# Fitting a nanobody to a helical surface of a TetR regulator

This site on a TetR-family transcriptional regulator from Nonomuraea mixes hydrophobic side chains, glycines and charged groups along its helices. A binder must cover the nonpolar surface without burying polar groups that lack partners. All structures and binding outcomes here are computed predictions, not assay measurements.

Target sequence: MVPGLREELFEGMWQGVLAGGYAEGARWIAEQRELGRVQTGDPEATAAVLLSSLTYYPLLRLLIGHTPGDLEPERFLAAWVEHAAVTLGLPPAARP

Starting nanobody: EVQLVESGGGLVQAGGSLRLSCVASGIKYPLPFLAWYRQPPGNERDWVATILPFGTSYADSVKGRFTVSRDNAKNTLYLQMNSLEPEDTATYYCWDFFRQIWGQGTLVTVSS

A model of the two together, with the target as the first chain:
Amino acid sequence: MVPGLREELFEGMWQGVLAGGYAEGARWIAEQRELGRVQTGDPEATAAVLLSSLTYYPLLRLLIGHTPGDLEPERFLAAWVEHAAVTLGLPPAARP
Amino acid sequence: EVQLVESGGGLVQAGGSLRLSCVASGIKYPLPFLAWYRQPPGNERDWVATILPFGTSYADSVKGRFTVSRDNAKNTLYLQMNSLEPEDTATYYCWDFFRQIWGQGTLVTVSS
């Protein structure tokens, strides 16, 4: 493995998130709200909360080798999907 | 076990297009944090694009030419590459940041 590769991959990931992930999330939520598909009071803040909770899981694992609540990835993802659907006011058919 | 498998690489002439696929197996839920990276011959692995549940972002060198998308029914991430240049020659890798696993890579060669 090339020296420094992990640092470059981590930095590239965060550059991607900072460059567009939050703004794109806010825009998508605002658009879905205009179409009546999503219900939220503040698309920008909602996107920030949902995306940040999703990014914290792998970030904590990378930093200290432990996951939030010691949850396995699939359990966390299942709960996150369910929580996101409820937060956005999506119908049950939009859940896995 | 969760695995990522890239495909769709090959030889293409400059100006051409290719669509890469990254198929995930052994998972129950969609992949929330996926990225494409590429490793040009003799060089380090570079970030290309990231897809999140709500949005996408791209490296400046590919912005406007490459598009990521996903098909959740097939657990597949795509990279549509248009207006390919010889500098895009690389092995392309799919990465799941959430689970911290890599695919094996697919080679793209762009000839002049």

Each candidate carries mutations in the binder and is compared with the reference, the best design so far.

## P32H+F97D

The binder with P32H+F97D should bind far less avidly than the starting design. Originally, Pro32 in CDR1 touches target Leu77, and Phe97 in CDR3 covers target Met13 and Pro58. The candidate cannot be placed reliably. Polar groups probably suit these nonpolar partners poorly, though neither mutation is isolated.

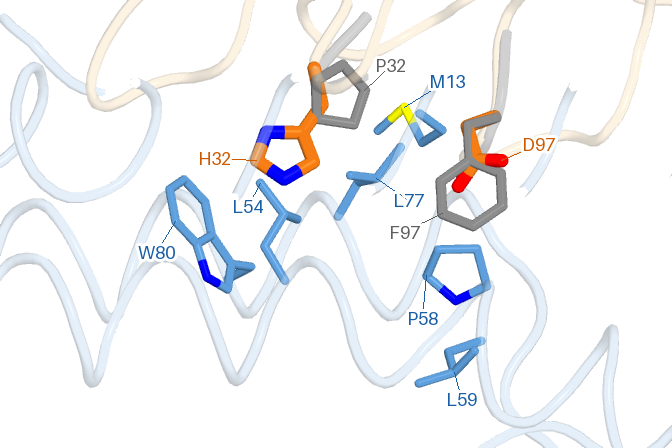
P32H+F97D overlaid on the reference pose, with old side chains gray, new ones orange, and target residues including Met13, Pro58 and Leu77 blue. The close-ups each come from a single predicted structure, whose polar contacts are dashed; the description keeps to bonds found in a majority of the models.

## F98I

Introducing F98I greatly raises predicted affinity. Isoleucine in CDR3 keeps phenylalanine's contacts with target Leu54, Tyr57, Pro58, Pro73, Phe76 and Leu77, and its backbone gains a hydrogen bond to target Arg61. Binder Tyr37 also gains one to the target's Glu8 backbone, suggesting that the smaller side chain lets the nanobody settle better. This candidate becomes the reference.

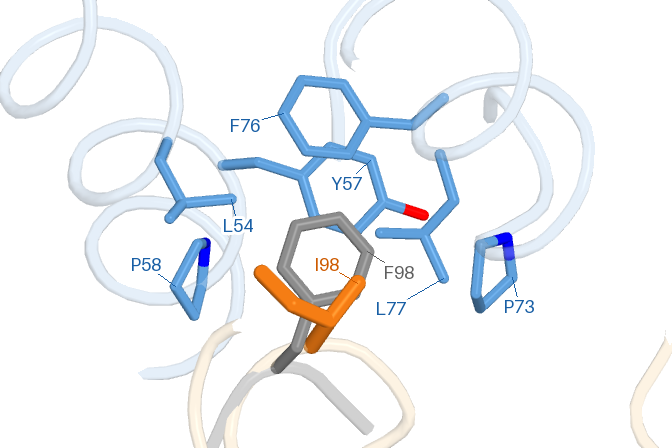
F98I among target Leu54, Tyr57, Phe76 and Leu77.

## R99S

Mutant R99S has sharply diminished predicted binding. Arg99 in CDR3 forms a salt bridge with target Glu74, which short, neutral serine cannot reproduce. That loss may explain why no dependable binding arrangement emerges.

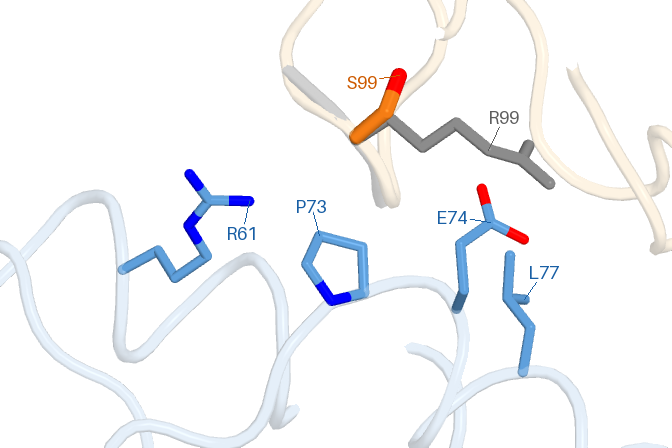
R99S overlaid on the reference pose, near target Pro73 and Glu74.

## G55V

The predicted effect of G55V on binding is negative. Gly55 in CDR2 only grazes target Glu24, whereas valine rests against it and target Gly21. However, binder Ser57 loses its hydrogen bond to the target's Gln15 backbone, so the added bulk may displace the loop.

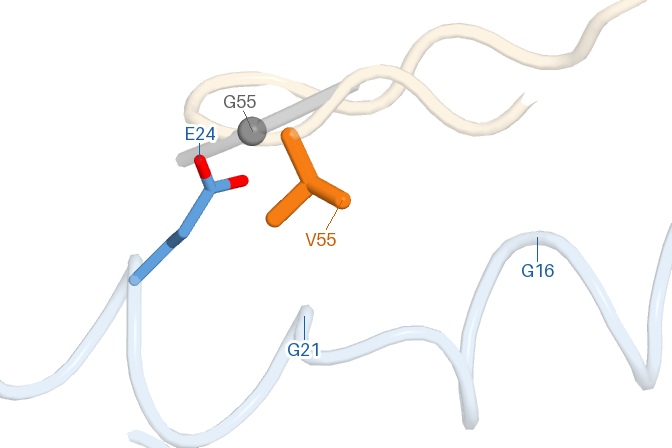
G55V beside target Gly16, Gly21 and Glu24.

## F33V

F33V is expected to weaken binding severely. Phe33 in CDR1 spans target Met13, Leu54 and Pro58, but valine reaches only Leu54. Binder Tyr37 and Thr50 also lose hydrogen bonds to the target backbone. Valine appears too small for this hydrophobic patch.

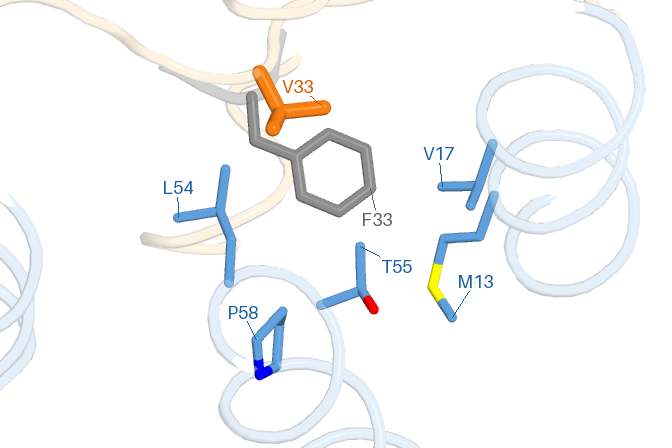
F33V facing target Met13, Leu54 and Pro58.

## L52N+I98F

Compared with the reference, the binder carrying L52N+I98F shows a large loss of predicted affinity. Leu52 in CDR2 lies against target Gly16 and Val17, while asparagine merely brushes target Val17 and Gly21. Phe98 keeps the hydrophobic contacts but loses the backbone bond to target Arg61. Reversing F98I probably contributes, leaving asparagine's share uncertain.

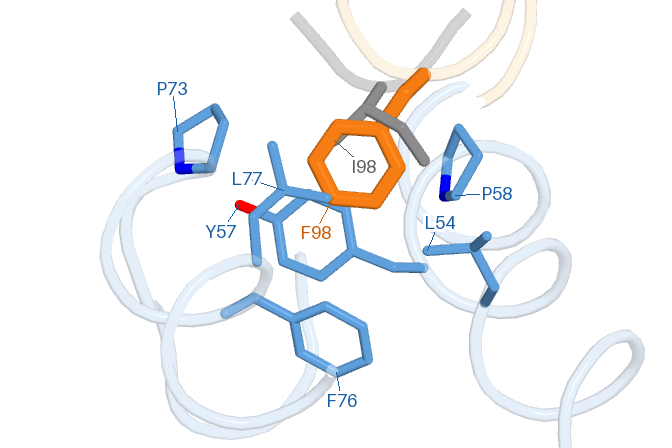
I98F among target Leu54, Tyr57, Phe76 and Leu77.

## F54K

The binder with F54K should bind much less avidly than the reference. Phe54 in CDR2 nestles against target Gly25, Trp28, Leu50 and Leu51. With lysine, no convincing complex forms in the model, plausibly because burying a charge there is costly.

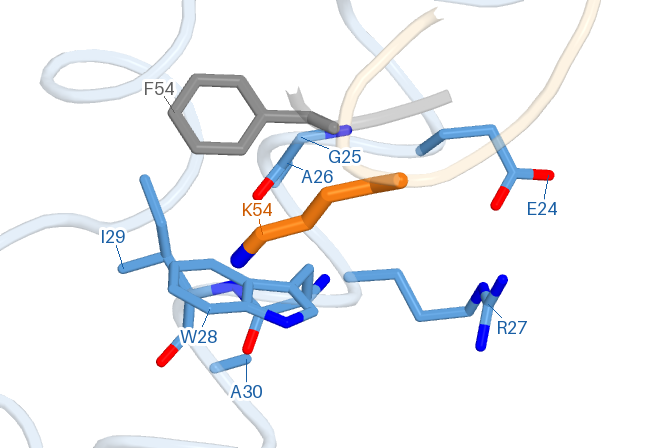
F54K overlaid on the reference pose, near target Gly25 and Trp28.

## K28T

Introducing K28T keeps predicted affinity about the same. Both lysine and threonine at this CDR1 position touch the target's terminal Pro96. A new backbone hydrogen bond from binder Thr56 to target Glu24 brings no evident benefit, and the reference retains Lys28.

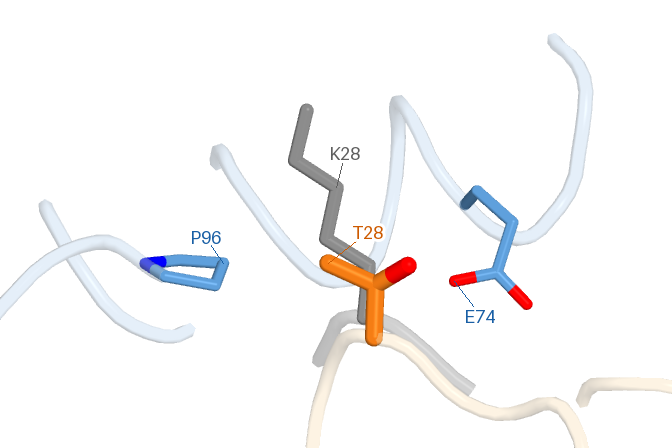
K28T near target Glu74 and Pro96.

## Y29K+F54L

In mutant Y29K+F54L, modelled binding is greatly diminished. Tyr29 in CDR1 normally meets target Leu77 and Ala78, while binder Phe54 occupies the patch around target Trp28. With both rings replaced, the nanobody's placement becomes uncertain, and either mutation could be responsible.

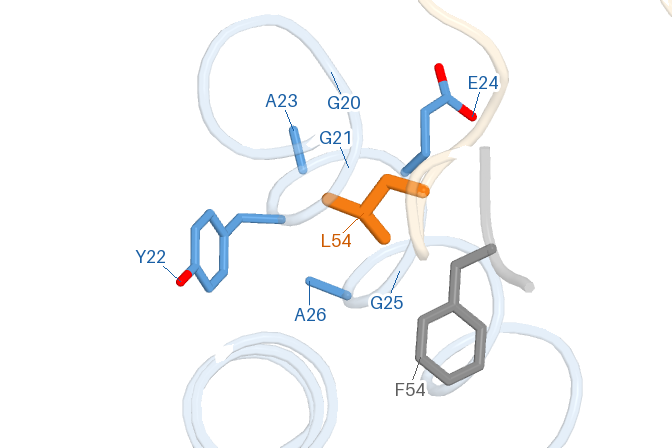
F54L overlaid on the reference pose, near target Gly21, Glu24 and Gly25.

## G55S+Q100F

The computed effect of G55S+Q100F on binding is positive. Serine makes fuller contact with target Glu24 than glycine does. In CDR3, Gln100 touches target Arg61 and hydrogen-bonds to the target's Pro58 backbone; phenylalanine gives up that bond and lies across target Pro58, Arg61 and Leu62. Broader nonpolar contact may help, although the mutations' effects cannot be separated. Both are carried forward.

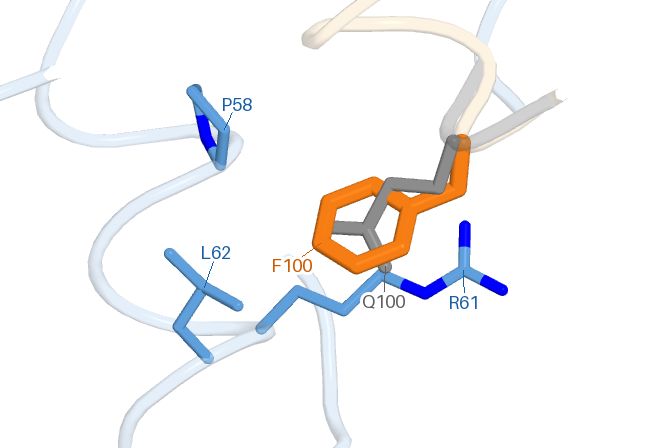
Q100F beside target Pro58, Arg61 and Leu62.

## Y29Q

Y29Q is expected to improve binding. Glutamine preserves tyrosine's contacts with target Leu77 and Ala78 and also reaches target Glu74. A flexible side chain with a polar tip may suit this boundary between nonpolar and charged surface. Gln29 joins the reference.

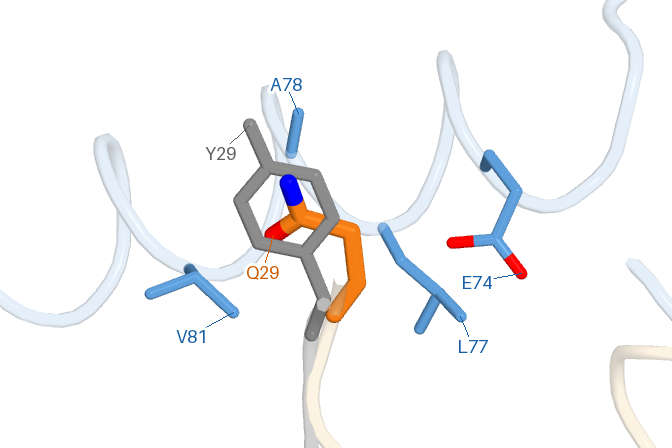
Y29Q beside target Glu74, Leu77 and Ala78.

## Q29S

Relative to the reference, the binder carrying Q29S shows a steep loss of computed affinity. Glutamine's contacts with target Glu74, Leu77 and Ala78 disappear, and serine finds no lasting partner. This position seems to need reach, which polarity alone cannot replace.

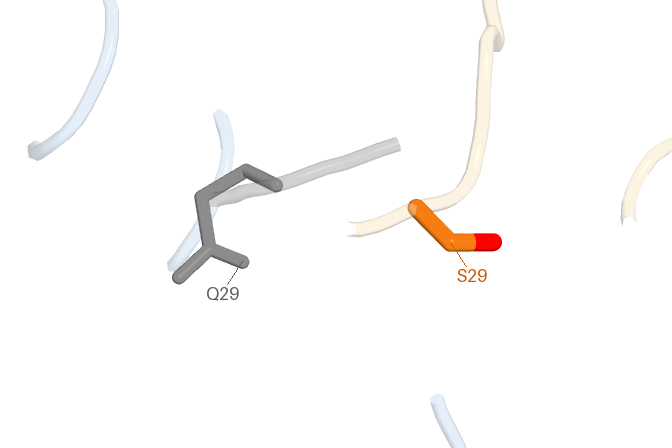
Q29S, with the reference binder overlaid on the candidate's pose.

## F97G+I98T

The binder with F97G+I98T should bind far less avidly than the reference. Binder Phe97 covers target Leu9, Gly12, Met13 and Pro58, and Ile98 fills the patch around target Tyr57 and Phe76. The candidate has no well-defined orientation. Removing a ring, loosening the backbone and adding a hydroxyl could all undermine this hydrophobic anchor.

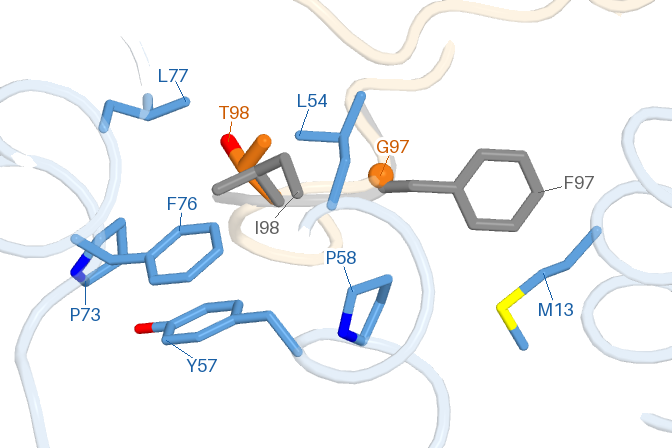
F97G+I98T overlaid on the reference pose, near target Met13, Tyr57 and Phe76.

## F54V+I98V

Introducing F54V+I98V leaves modelled affinity roughly unchanged. Binder Val54 keeps target Trp28 but loses Gly25 and Leu51, while binder Val98 keeps target Tyr57, Phe76 and Leu77 but loses Leu54, Pro58 and Pro73. Although binder Leu52 picks up target Leu51, the contacts do not readily explain this tolerance. Neither mutation is retained.

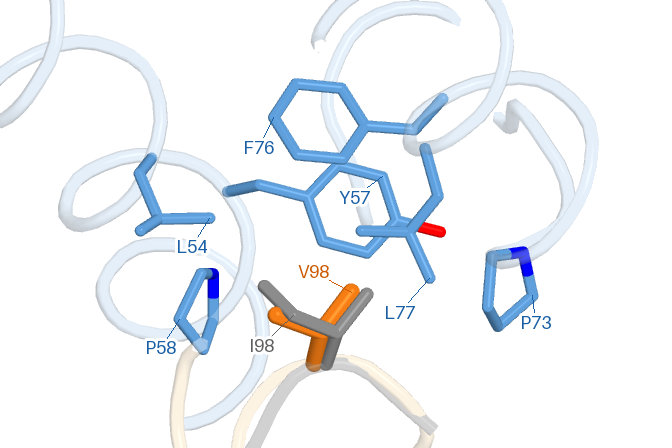
I98V among target Tyr57, Phe76 and Leu77.

## F54E

Mutant F54E shows severely diminished binding in the prediction. Glutamate replaces the ring that meets target Gly25, Trp28 and Leu51, and no reliable complex results. Together with F54K, this suggests that the patch rejects charge of either sign.

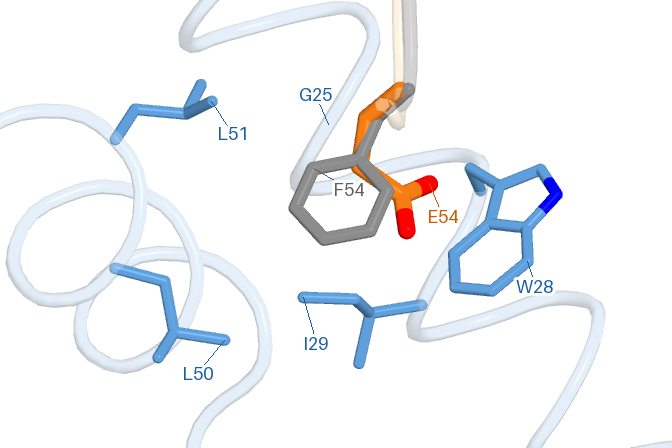
F54E overlaid on the reference pose, near target Gly25, Trp28 and Leu51.

## L34M+L52F

The effect of L34M+L52F on predicted binding is positive. Position 34 in CDR1 makes no persistent target contact with either side chain. Binder Leu52 touches target Val17, whereas phenylalanine also reaches target Gly16 and Leu51. Fuller packing is a plausible explanation, but an indirect contribution from Met34 cannot be excluded. Both mutations enter the reference.

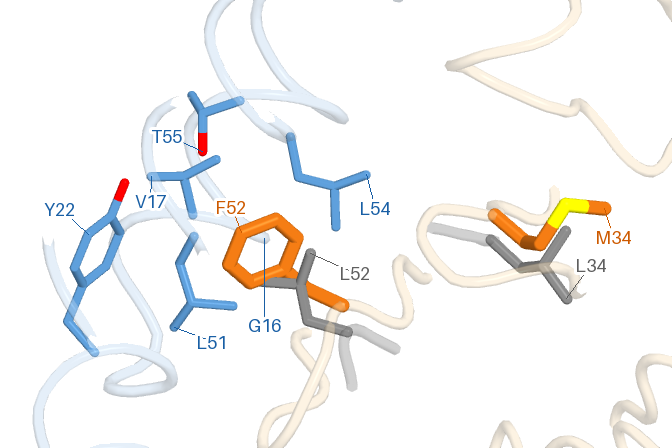
L34M+L52F with target Gly16, Val17 and Leu51.

## S55R

S55R is expected to weaken binding. Ser55 now touches target Ala19 and hydrogen-bonds to the target's Gly16 backbone. Arginine bonds to the Ala19 backbone instead, adds contacts with target Gly20 and Gly21, and forms a salt bridge with target Glu24. These gains do not explain the decline, which may reflect the cost of immobilizing a long side chain or the shifted packing of binder Phe52 and Phe54.

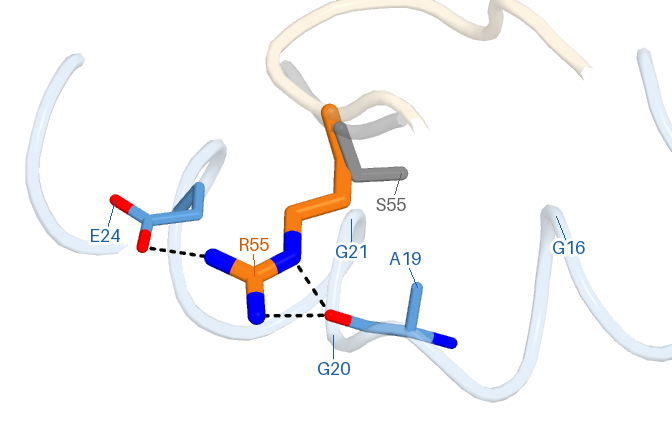
S55R near target Gly16, Ala19 and Glu24.

## K28L+F54I

Against the reference, the binder carrying K28L+F54I shows a loss of predicted affinity. Lys28 scarcely reaches target Glu74, while Leu28 hydrogen-bonds to it through the backbone. Ile54 retains phenylalanine's contacts with target Glu24, Gly25 and Trp28 but loses Gly21, and binder Phe52 and Ser55 both release target Gly16. A poorer CDR2 fit may be responsible, though neither mutation is tested alone.

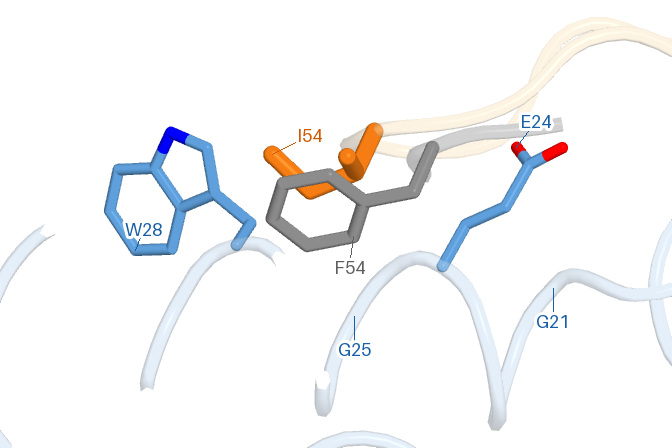
F54I beside target Gly21, Glu24, Gly25 and Trp28.

## Y29Q+L34M+L52F+G55S+F98I+Q100F

The best design overall combines these mutations and is predicted to bind far more strongly than the starting nanobody.

Final sequence: EVQLVESGGGLVQAGGSLRLSCVASGIKQPLPFMAWYRQPPGNERDWVATIFPFSTSYADSVKGRFTVSRDNAKNTLYLQMNSLEPEDTATYYCWDFIRFIWGQGTLVTVSS

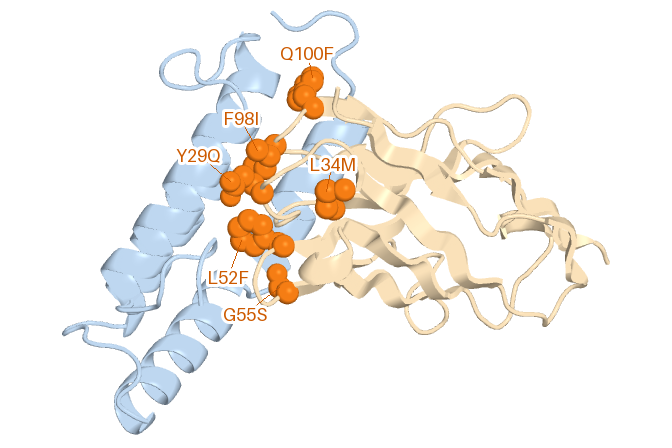
The final complex, with the target pale blue, the binder pale orange, and side chains that differ from the start as orange spheres.

The predictions favor a broad hydrophobic binding face. Binder Phe33 and Phe97 cover target Met13 and Pro58, and isoleucine is preferred to phenylalanine at binder position 98, against target Tyr57, Phe76 and Leu77. Aromatic rings at binder positions 52 and 100 extend this face, although each arrives with a second mutation. Binder position 54 appears to need a nonpolar side chain against target Trp28, with phenylalanine the best-supported choice; smaller ones give mixed results in paired mutations.

Around this core, the predictions favor a binder with glutamine's reach at position 29, Arg99 paired with target Glu74, and a small residue such as serine at position 55. They disfavor charge at binder position 54, valine or arginine at 55, and short replacements at 29, 33 or 99. Paired mutations also caution against polar side chains at binder positions 52, 97 and 98.